# Mutating a nanobody against a Mesorhizobium DUF3606 protein

The target is a DUF3606 domain-containing protein from an unclassified Mesorhizobium, and the sequence used here may be one domain of it.

Target: MQGKKTASGDLPYDVLEFAAKHGLTAKAAEVVLTINGPSKHRCDAAAVAFQDALRQRAQRRPSSLSKPTD

Starting nanobody: DVQLVESGGGLVQPGGSLRLSCAASGRTSGIIATGWFRQAPGKEREFVVAILDDGTIYDAVSLEGRFTISRDNAKNTVYLQINSLRPEDTAVYYCASIARLRSGSVGERRVIIYWGQGTLVTVSS

Folding the sequences together gives this model.
Amino acid sequence: MQGKKTASGDLPYDVLEFAAKHGLTAKAAEVVLTINGPSKHRCDAAAVAFQDALRQRAQRRPSSLSKPTD
Amino acid sequence: DVQLVESGGGLVQPGGSLRLSCAASGRTSGIIATGWFRQAPGKEREFVVAILDDGTIYDAVSLEGRFTISRDNAKNTVYLQINSLRPEDTAVYYCASIARLRSGSVGERRVIIYWGQGTLVTVSS
């Protein structure tokens, strides 16, 4: 079967409003809203979890990622 | 449009590892994130992990770090490494890309999710 596409539905938040609410970049906020909408509750929960993960990674900042070859 | 082709699924033993691939072609310049969803029999499709175009990783909390996403920009390919496989990981895994489109309506920016056809992972002895 060939791949298919879906348009995102109405987002439960304005992208910039959601970004400001959760301290995310506009692009990250758009991704979270797209994946988790249309529920505001699911989007908020996902954003909180994402920010926690970003914080954990920032705390463990290795000098860089394991050496990619390119 | 973007075409996504998954590969790498199959039958694996519990405790094993598997790497899925997702090769993208077509108009890939608008992609802001690529990632993986899965759908187990009788369940709704669930988000697994995505990598944003700046390299930021967004993963579902419940997966306990067993799922690692990476990207090879030279090949336009995203990988999902699945370690310590369990029977509950049995599912069809779908690659998906989130792409920003030019607005078809005044003042609107919207995204489209492109989906691959899915690759089946079965974890069984």

The site on the target has two parts. One is a helical face, with a hydrophobic patch (Val31, Val32, Ile35, Phe50) and the polar residues Lys27, Glu30, Thr34, Asn36 and Arg57. The other is an N-terminal strand, Gly3 to Ala7, and the loop that follows it. The nanobody's CDR1 and CDR2 meet the helices, while CDR3 and the framework reach both parts. Residues are numbered sequentially along each chain, not by an antibody scheme.

All structures here are computed, and changes in binding reflect how a prediction model rates each interface, not a measurement.

## 1. Tyr58→Ile

Tyr58→Ile, in CDR2, gives a poorer predicted binder than the starting design. The tyrosine lies against target Val32, Ile35 and Phe50 and hydrogen-bonds to Asn36. The mutant cannot be placed reliably on the target, which suggests that hydrophobicity alone does not replace the ring and its hydroxyl.

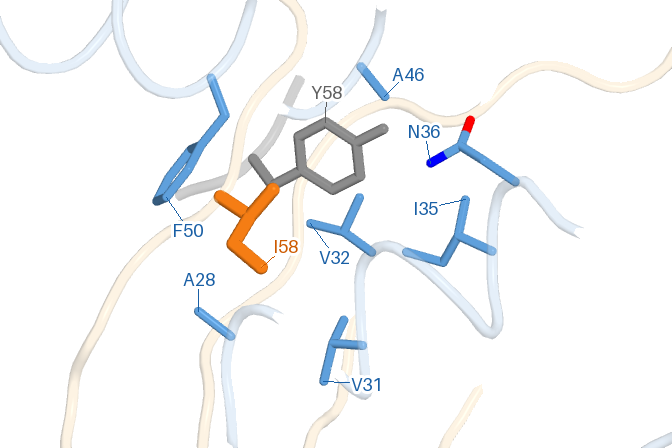
Tyr58→Ile, with the old side chain in gray, the new one in orange, and target residues including Val32, Ile35, Asn36 and Phe50 in blue. Throughout, dashed lines are the polar contacts of just the one model drawn; the text goes by what most predictions agree on, which may be fewer bonds.

## 2. Ile57→Val + Ile113→Pro

With Ile57→Val + Ile113→Pro, predicted affinity falls sharply. Both isoleucines make backbone hydrogen bonds, Ile57 in CDR2 to target Arg57 and Ile113 in CDR3 to target Thr6. The model finds no dependable pose for the mutant. Proline lacks an amide hydrogen and could disrupt pairing with the target strand, but neither mutation is tested alone.

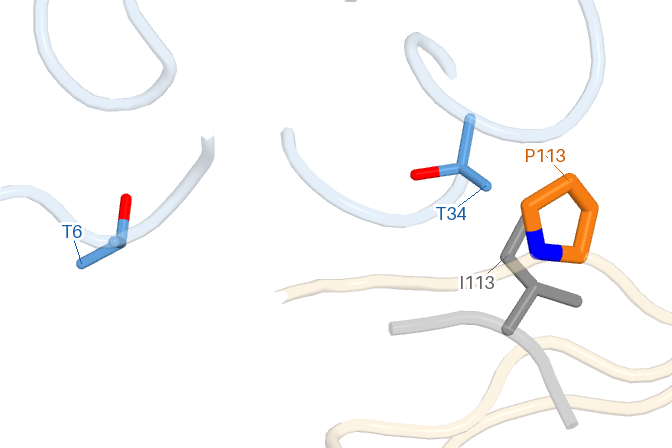
Ile113→Pro beside target Thr6 and Thr34.

## 3. Thr56→Ile + Arg100→Lys

The Thr56→Ile + Arg100→Lys mutant is a better predicted binder and becomes the best design so far. Position 56 in CDR2 still touches target Phe50, now with a fully nonpolar side chain. In CDR3, Lys100 keeps the salt bridge to target Glu30 and also rests against that residue, while binder Ile32 loses contact with it. Either mutation could account for the gain, and both are carried forward.

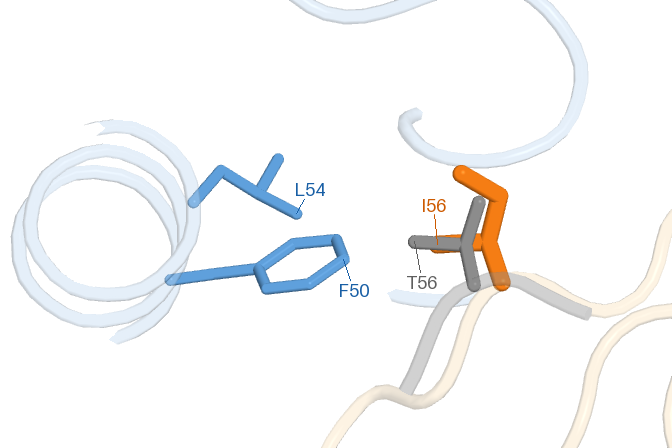
Thr56→Ile near target Phe50 and Leu54.

## 4. Ile57→Tyr

Ile57→Tyr lowers predicted affinity. The backbone hydrogen bond to target Arg57 disappears, and the tyrosine only grazes Ala53 and Arg57. The nanobody shifts, gaining some contact with the target strand but losing others, including that between its Tyr58 and target Ile35. The larger ring probably cannot be accommodated in the earlier pose.

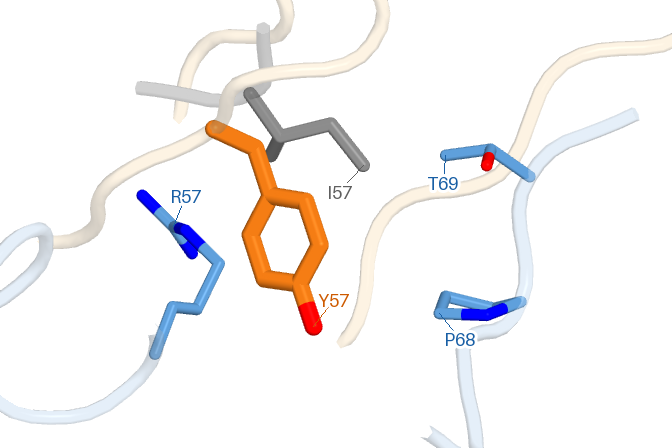
Ile57→Tyr with target Arg57, Pro68 and Thr69.

## 5. Tyr58→Asn

Tyr58→Asn makes a far poorer predicted binder. No trustworthy pose emerges, so the new contacts are unknown. Asparagine can form hydrogen bonds, but it is likely too short and polar to cover target Val32, Ile35 and Phe50 as tyrosine does.

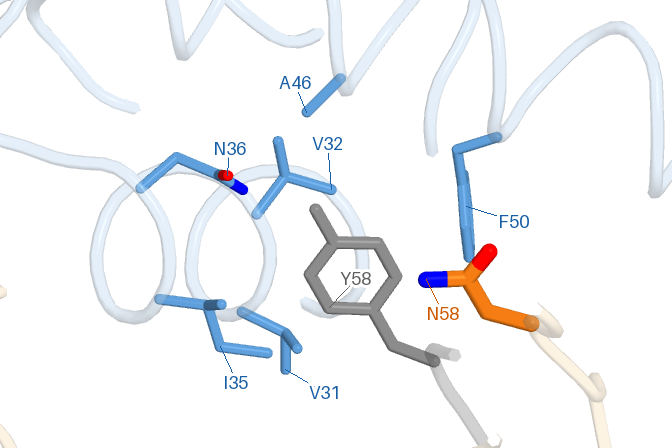
Tyr58→Asn among target Val32, Ile35, Asn36 and Phe50.

## 6. Val111→Asn

With Val111→Asn in CDR3, predicted affinity rises sharply, and the mutation joins the best design so far. Valine merely sits against target Glu30 and Thr34, whereas asparagine hydrogen-bonds to both. Backbone bonding to target Ser8, present at the start but absent from the preceding best design, returns, and binder Arg110 gains a salt bridge to target Asp10.

The likely lesson is that a nonpolar side chain was occupying a polar spot. An amide of similar size gives the surrounding carboxylate and hydroxyl a partner.

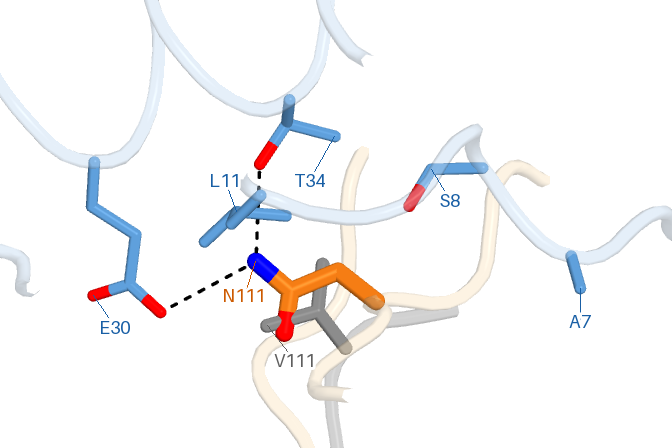
Val111→Asn with target Ser8, Leu11, Glu30 and Thr34.

## 7. Tyr114→Lys

The Tyr114→Lys mutant is a much poorer predicted binder. This CDR3 tyrosine lies along target Lys5, but its replacement finds no lasting contact. The salt bridges from binder Asp1 to Lys5 and from binder Arg110 to Asp10 are lost, as is the main-chain pairing of Asn111 with target Ser8. Repulsion between the lysines may unsettle this whole edge of the interface.

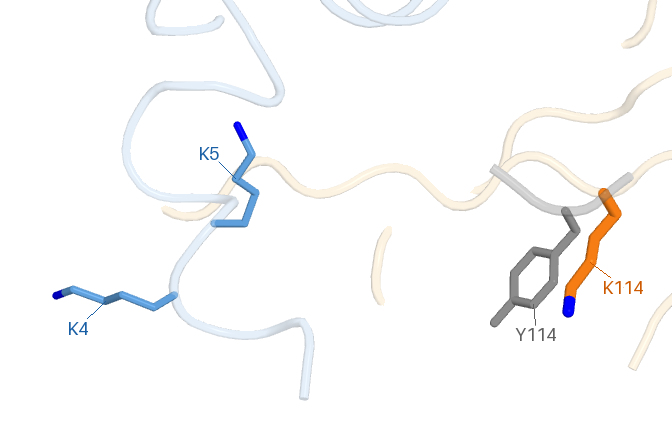
Tyr114→Lys beside target Lys4 and Lys5.

## 8. Arg110→Lys

Arg110→Lys, in CDR3, leaves predicted affinity about the same and is not kept. Lysine touches target Asp10 and forms a salt bridge with it just as arginine does, so either positive group appears to serve.

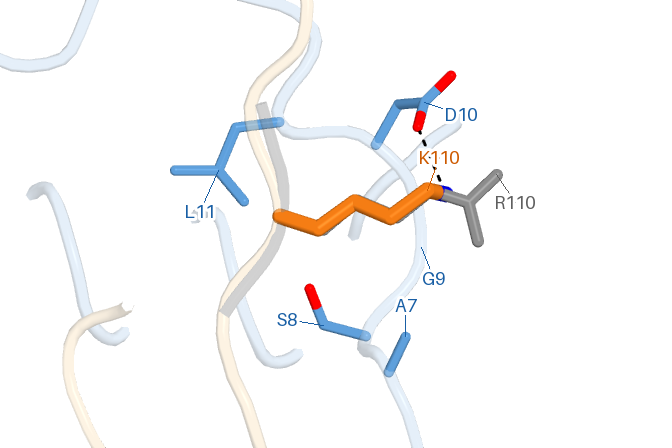
Arg110→Lys along target residues Ala7 to Leu11, including Asp10.

## 9. Ile113→Tyr

Ile113→Tyr yields a better predicted binder and is carried forward. Tyrosine preserves the backbone pairing with target Thr6 and the contacts with Ser8 and Thr34, and it adds a hydrogen bond to the Thr34 backbone. That bond plausibly explains the gain, since it comes without sacrificing what isoleucine provided.

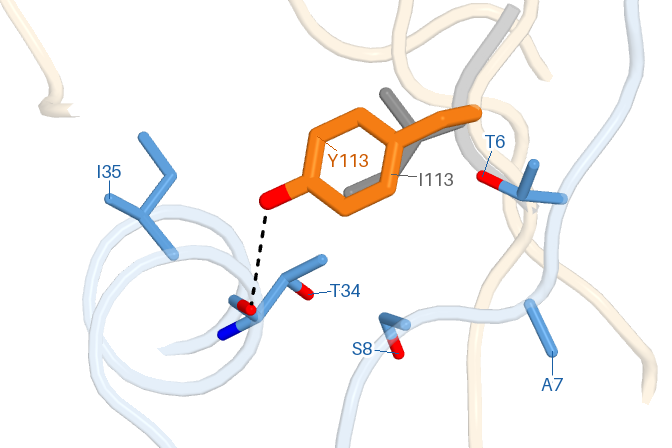
Ile113→Tyr with target Thr6, Ser8, Thr34 and Ile35.

## 10. Tyr114→Asp

After Tyr114→Asp, predicted affinity is essentially unchanged, so tyrosine stays. Aspartate remains against target Lys5 and adds a salt bridge to it. However, the bridge that binder Arg109 makes to target Glu30 in the best design so far is lost, and the two effects may cancel. Position 114 thus accepts an aromatic or acidic residue far more readily than lysine, as expected opposite a positive charge.

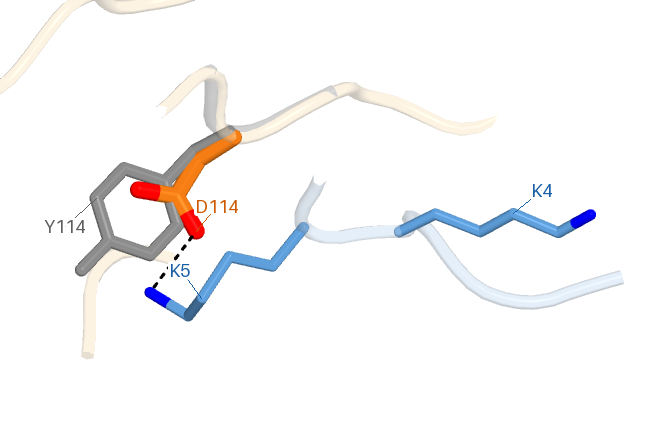
Tyr114→Asp beside target Lys4 and Lys5.

## 11. Tyr58→Leu

With Tyr58→Leu, predicted affinity falls. Leucine reaches target Val31, Val32 and Phe50, but gives up Ile35 and the hydrogen bond to Asn36. Next door, binder Ile57 loses its bond to target Arg57, and the polar contacts of binder Arg109 and Arg110 rearrange. Leucine seems to do only part of the tyrosine's job.

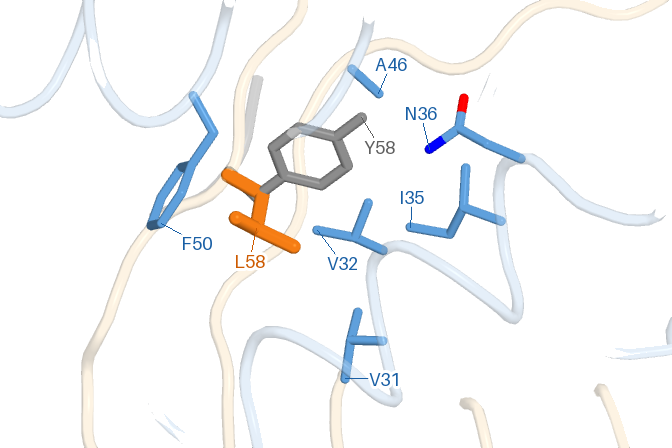
Tyr58→Leu among target Val31, Val32, Ile35, Asn36 and Phe50.

## 12. Asp53→Tyr + Asn111→Asp

Asp53→Tyr + Asn111→Asp produces a far poorer predicted binder, which the model cannot dock with confidence. The first mutation removes the CDR2 charge that pairs with target Lys27. The second puts a carboxylate where asparagine hydrogen-bonded to target Glu30, inviting repulsion. Both are plausibly harmful, and their shares cannot be separated.

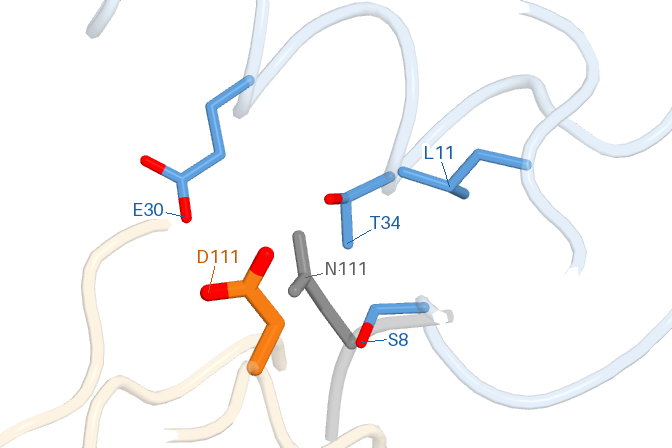
Asn111→Asp with target Ser8, Leu11, Glu30 and Thr34.

## 13. Arg110→Lys

Arg110→Lys, now in the design carrying Tyr113, again makes little difference to predicted affinity. The salt bridge to target Asp10 survives, although arginine's hydrogen bond to the Ser8 backbone does not, and binder Trp115 adjusts its contacts at the target's N terminus. The charge pair may matter more than that extra bond. Arginine is retained.

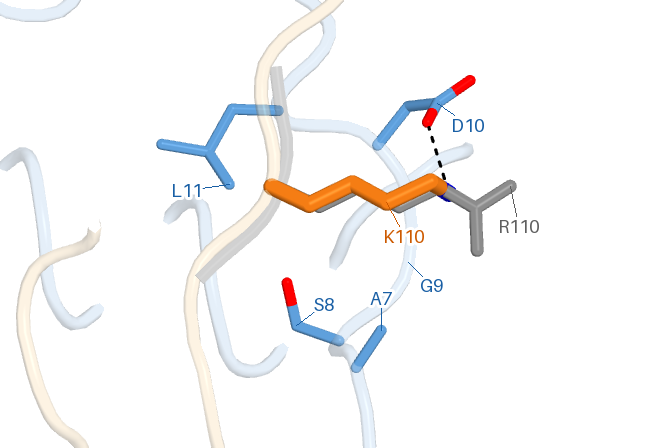
Arg110→Lys near target Ser8, Gly9 and Asp10.

## 14. Tyr58→Asp

Tyr58→Asp sends predicted affinity steeply down, and the mutant's placement is uncertain. Aspartate removes the ring that covered target Val32, Ile35 and Phe50. It would also bring a charge onto this hydrophobic patch, where shedding its water is probably costly.

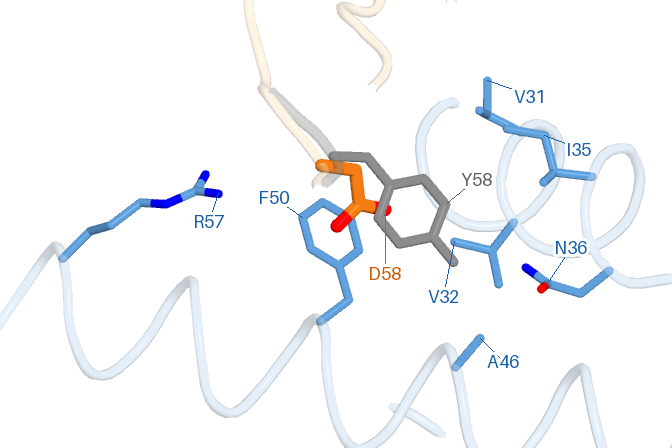
Tyr58→Asp laid onto the earlier design's pose, with target Val32, Ile35, Asn36 and Phe50.

## 15. Asp53→Tyr + Tyr113→Trp

The Asp53→Tyr + Tyr113→Trp mutant is a much poorer predicted binder. Tyr53 only brushes target Lys27, where aspartate made a salt bridge. Trp113 keeps the pairing with target Thr6 and reaches Ile35, but lacks the hydrogen bond to the Thr34 backbone. Binder Arg109 also loses its bridge to target Glu30. Both mutants containing Asp53→Tyr fare badly, which casts suspicion on it without isolating its effect.

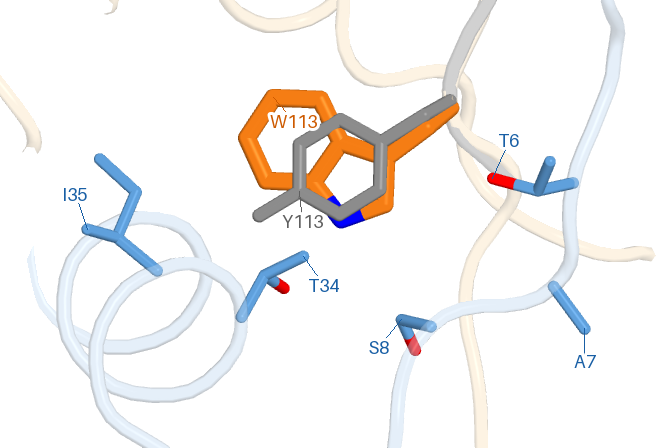
Tyr113→Trp with target Thr6, Ser8, Thr34 and Ile35.

## 16. Arg109→Tyr

Arg109→Tyr, in CDR3, reduces predicted affinity. Arginine lies against target Leu11, pairs with its backbone and forms a salt bridge to Glu30, while tyrosine holds no consistent contact. The neighbouring binder Arg110 also lets go of target Ser8 and Asp10, suggesting that Arg109 helps hold this stretch of CDR3 against the target loop.

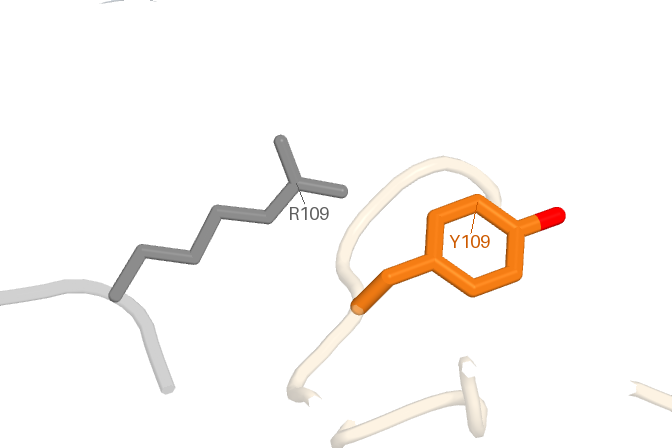
Arg109→Tyr, with the old binder laid onto the new pose and no target residue close enough to be drawn.

## 17. Ile56→Val

Ile56→Val gives a comparable predicted binder and is not adopted. Valine touches target Phe50 as isoleucine does, so the smaller hydrophobic side chain seems sufficient. The salt bridge from binder Arg109 to target Glu30 disappears, and the contacts do not explain why this costs so little.

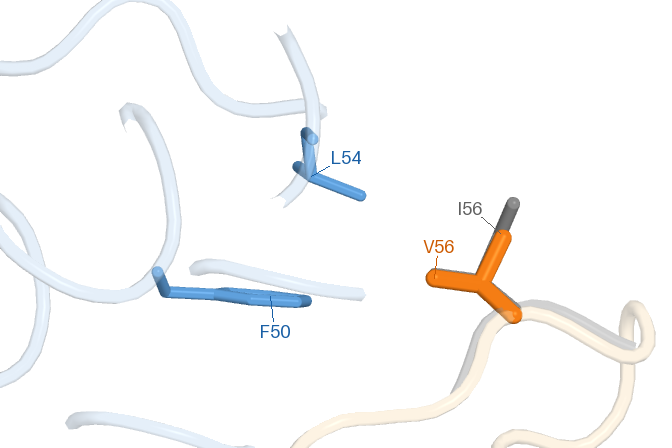
Ile56→Val near target Phe50 and Leu54.

## The final design

The best design overall carries Thr56→Ile + Arg100→Lys + Val111→Asn + Ile113→Tyr. It is a far better predicted binder than the starting nanobody, and its interface is modelled with confidence.

Final nanobody: DVQLVESGGGLVQPGGSLRLSCAASGRTSGIIATGWFRQAPGKEREFVVAILDDGIIYDAVSLEGRFTISRDNAKNTVYLQINSLRPEDTAVYYCASIAKLRSGSVGERRNIYYWGQGTLVTVSS

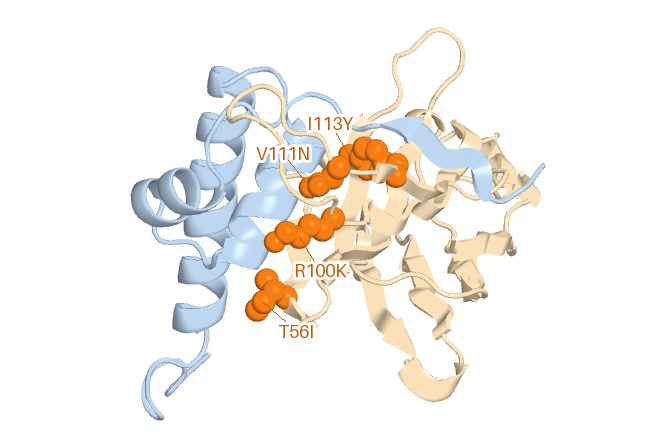
The whole final complex, with the target in pale blue, the nanobody in pale orange and the side chains that differ from the start as orange spheres.

## What this target wants from a binder

On the helical face, the predictions favor tyrosine at binder position 58, where it covers the hydrophobic patch and hydrogen-bonds to target Asn36. Isoleucine and leucine fall short there, and asparagine and aspartate fall much further. Nearby, either isoleucine or valine suits position 56, against target Phe50.

In CDR3, they favor backbone pairing with the target's N-terminal segment, supported by side chains that hydrogen-bond to the helix. That means a neutral amide at 111 for target Glu30 and Thr34, and tyrosine at 113 for the Thr34 backbone.

Complementary charges complete the favored interface: binder Arg109 and Lys100 face target Glu30, arginine or lysine at 110 faces Asp10, and Asp53 faces Lys27. The evidence for positions 53 and 100 comes only from double mutants.

The predictions argue against lysine at 114, opposite target Lys5, and against tyrosine at 57 or 109. Less certainly, because each came with another mutation, they also disfavor tyrosine at 53, aspartate at 111, and proline or tryptophan at 113.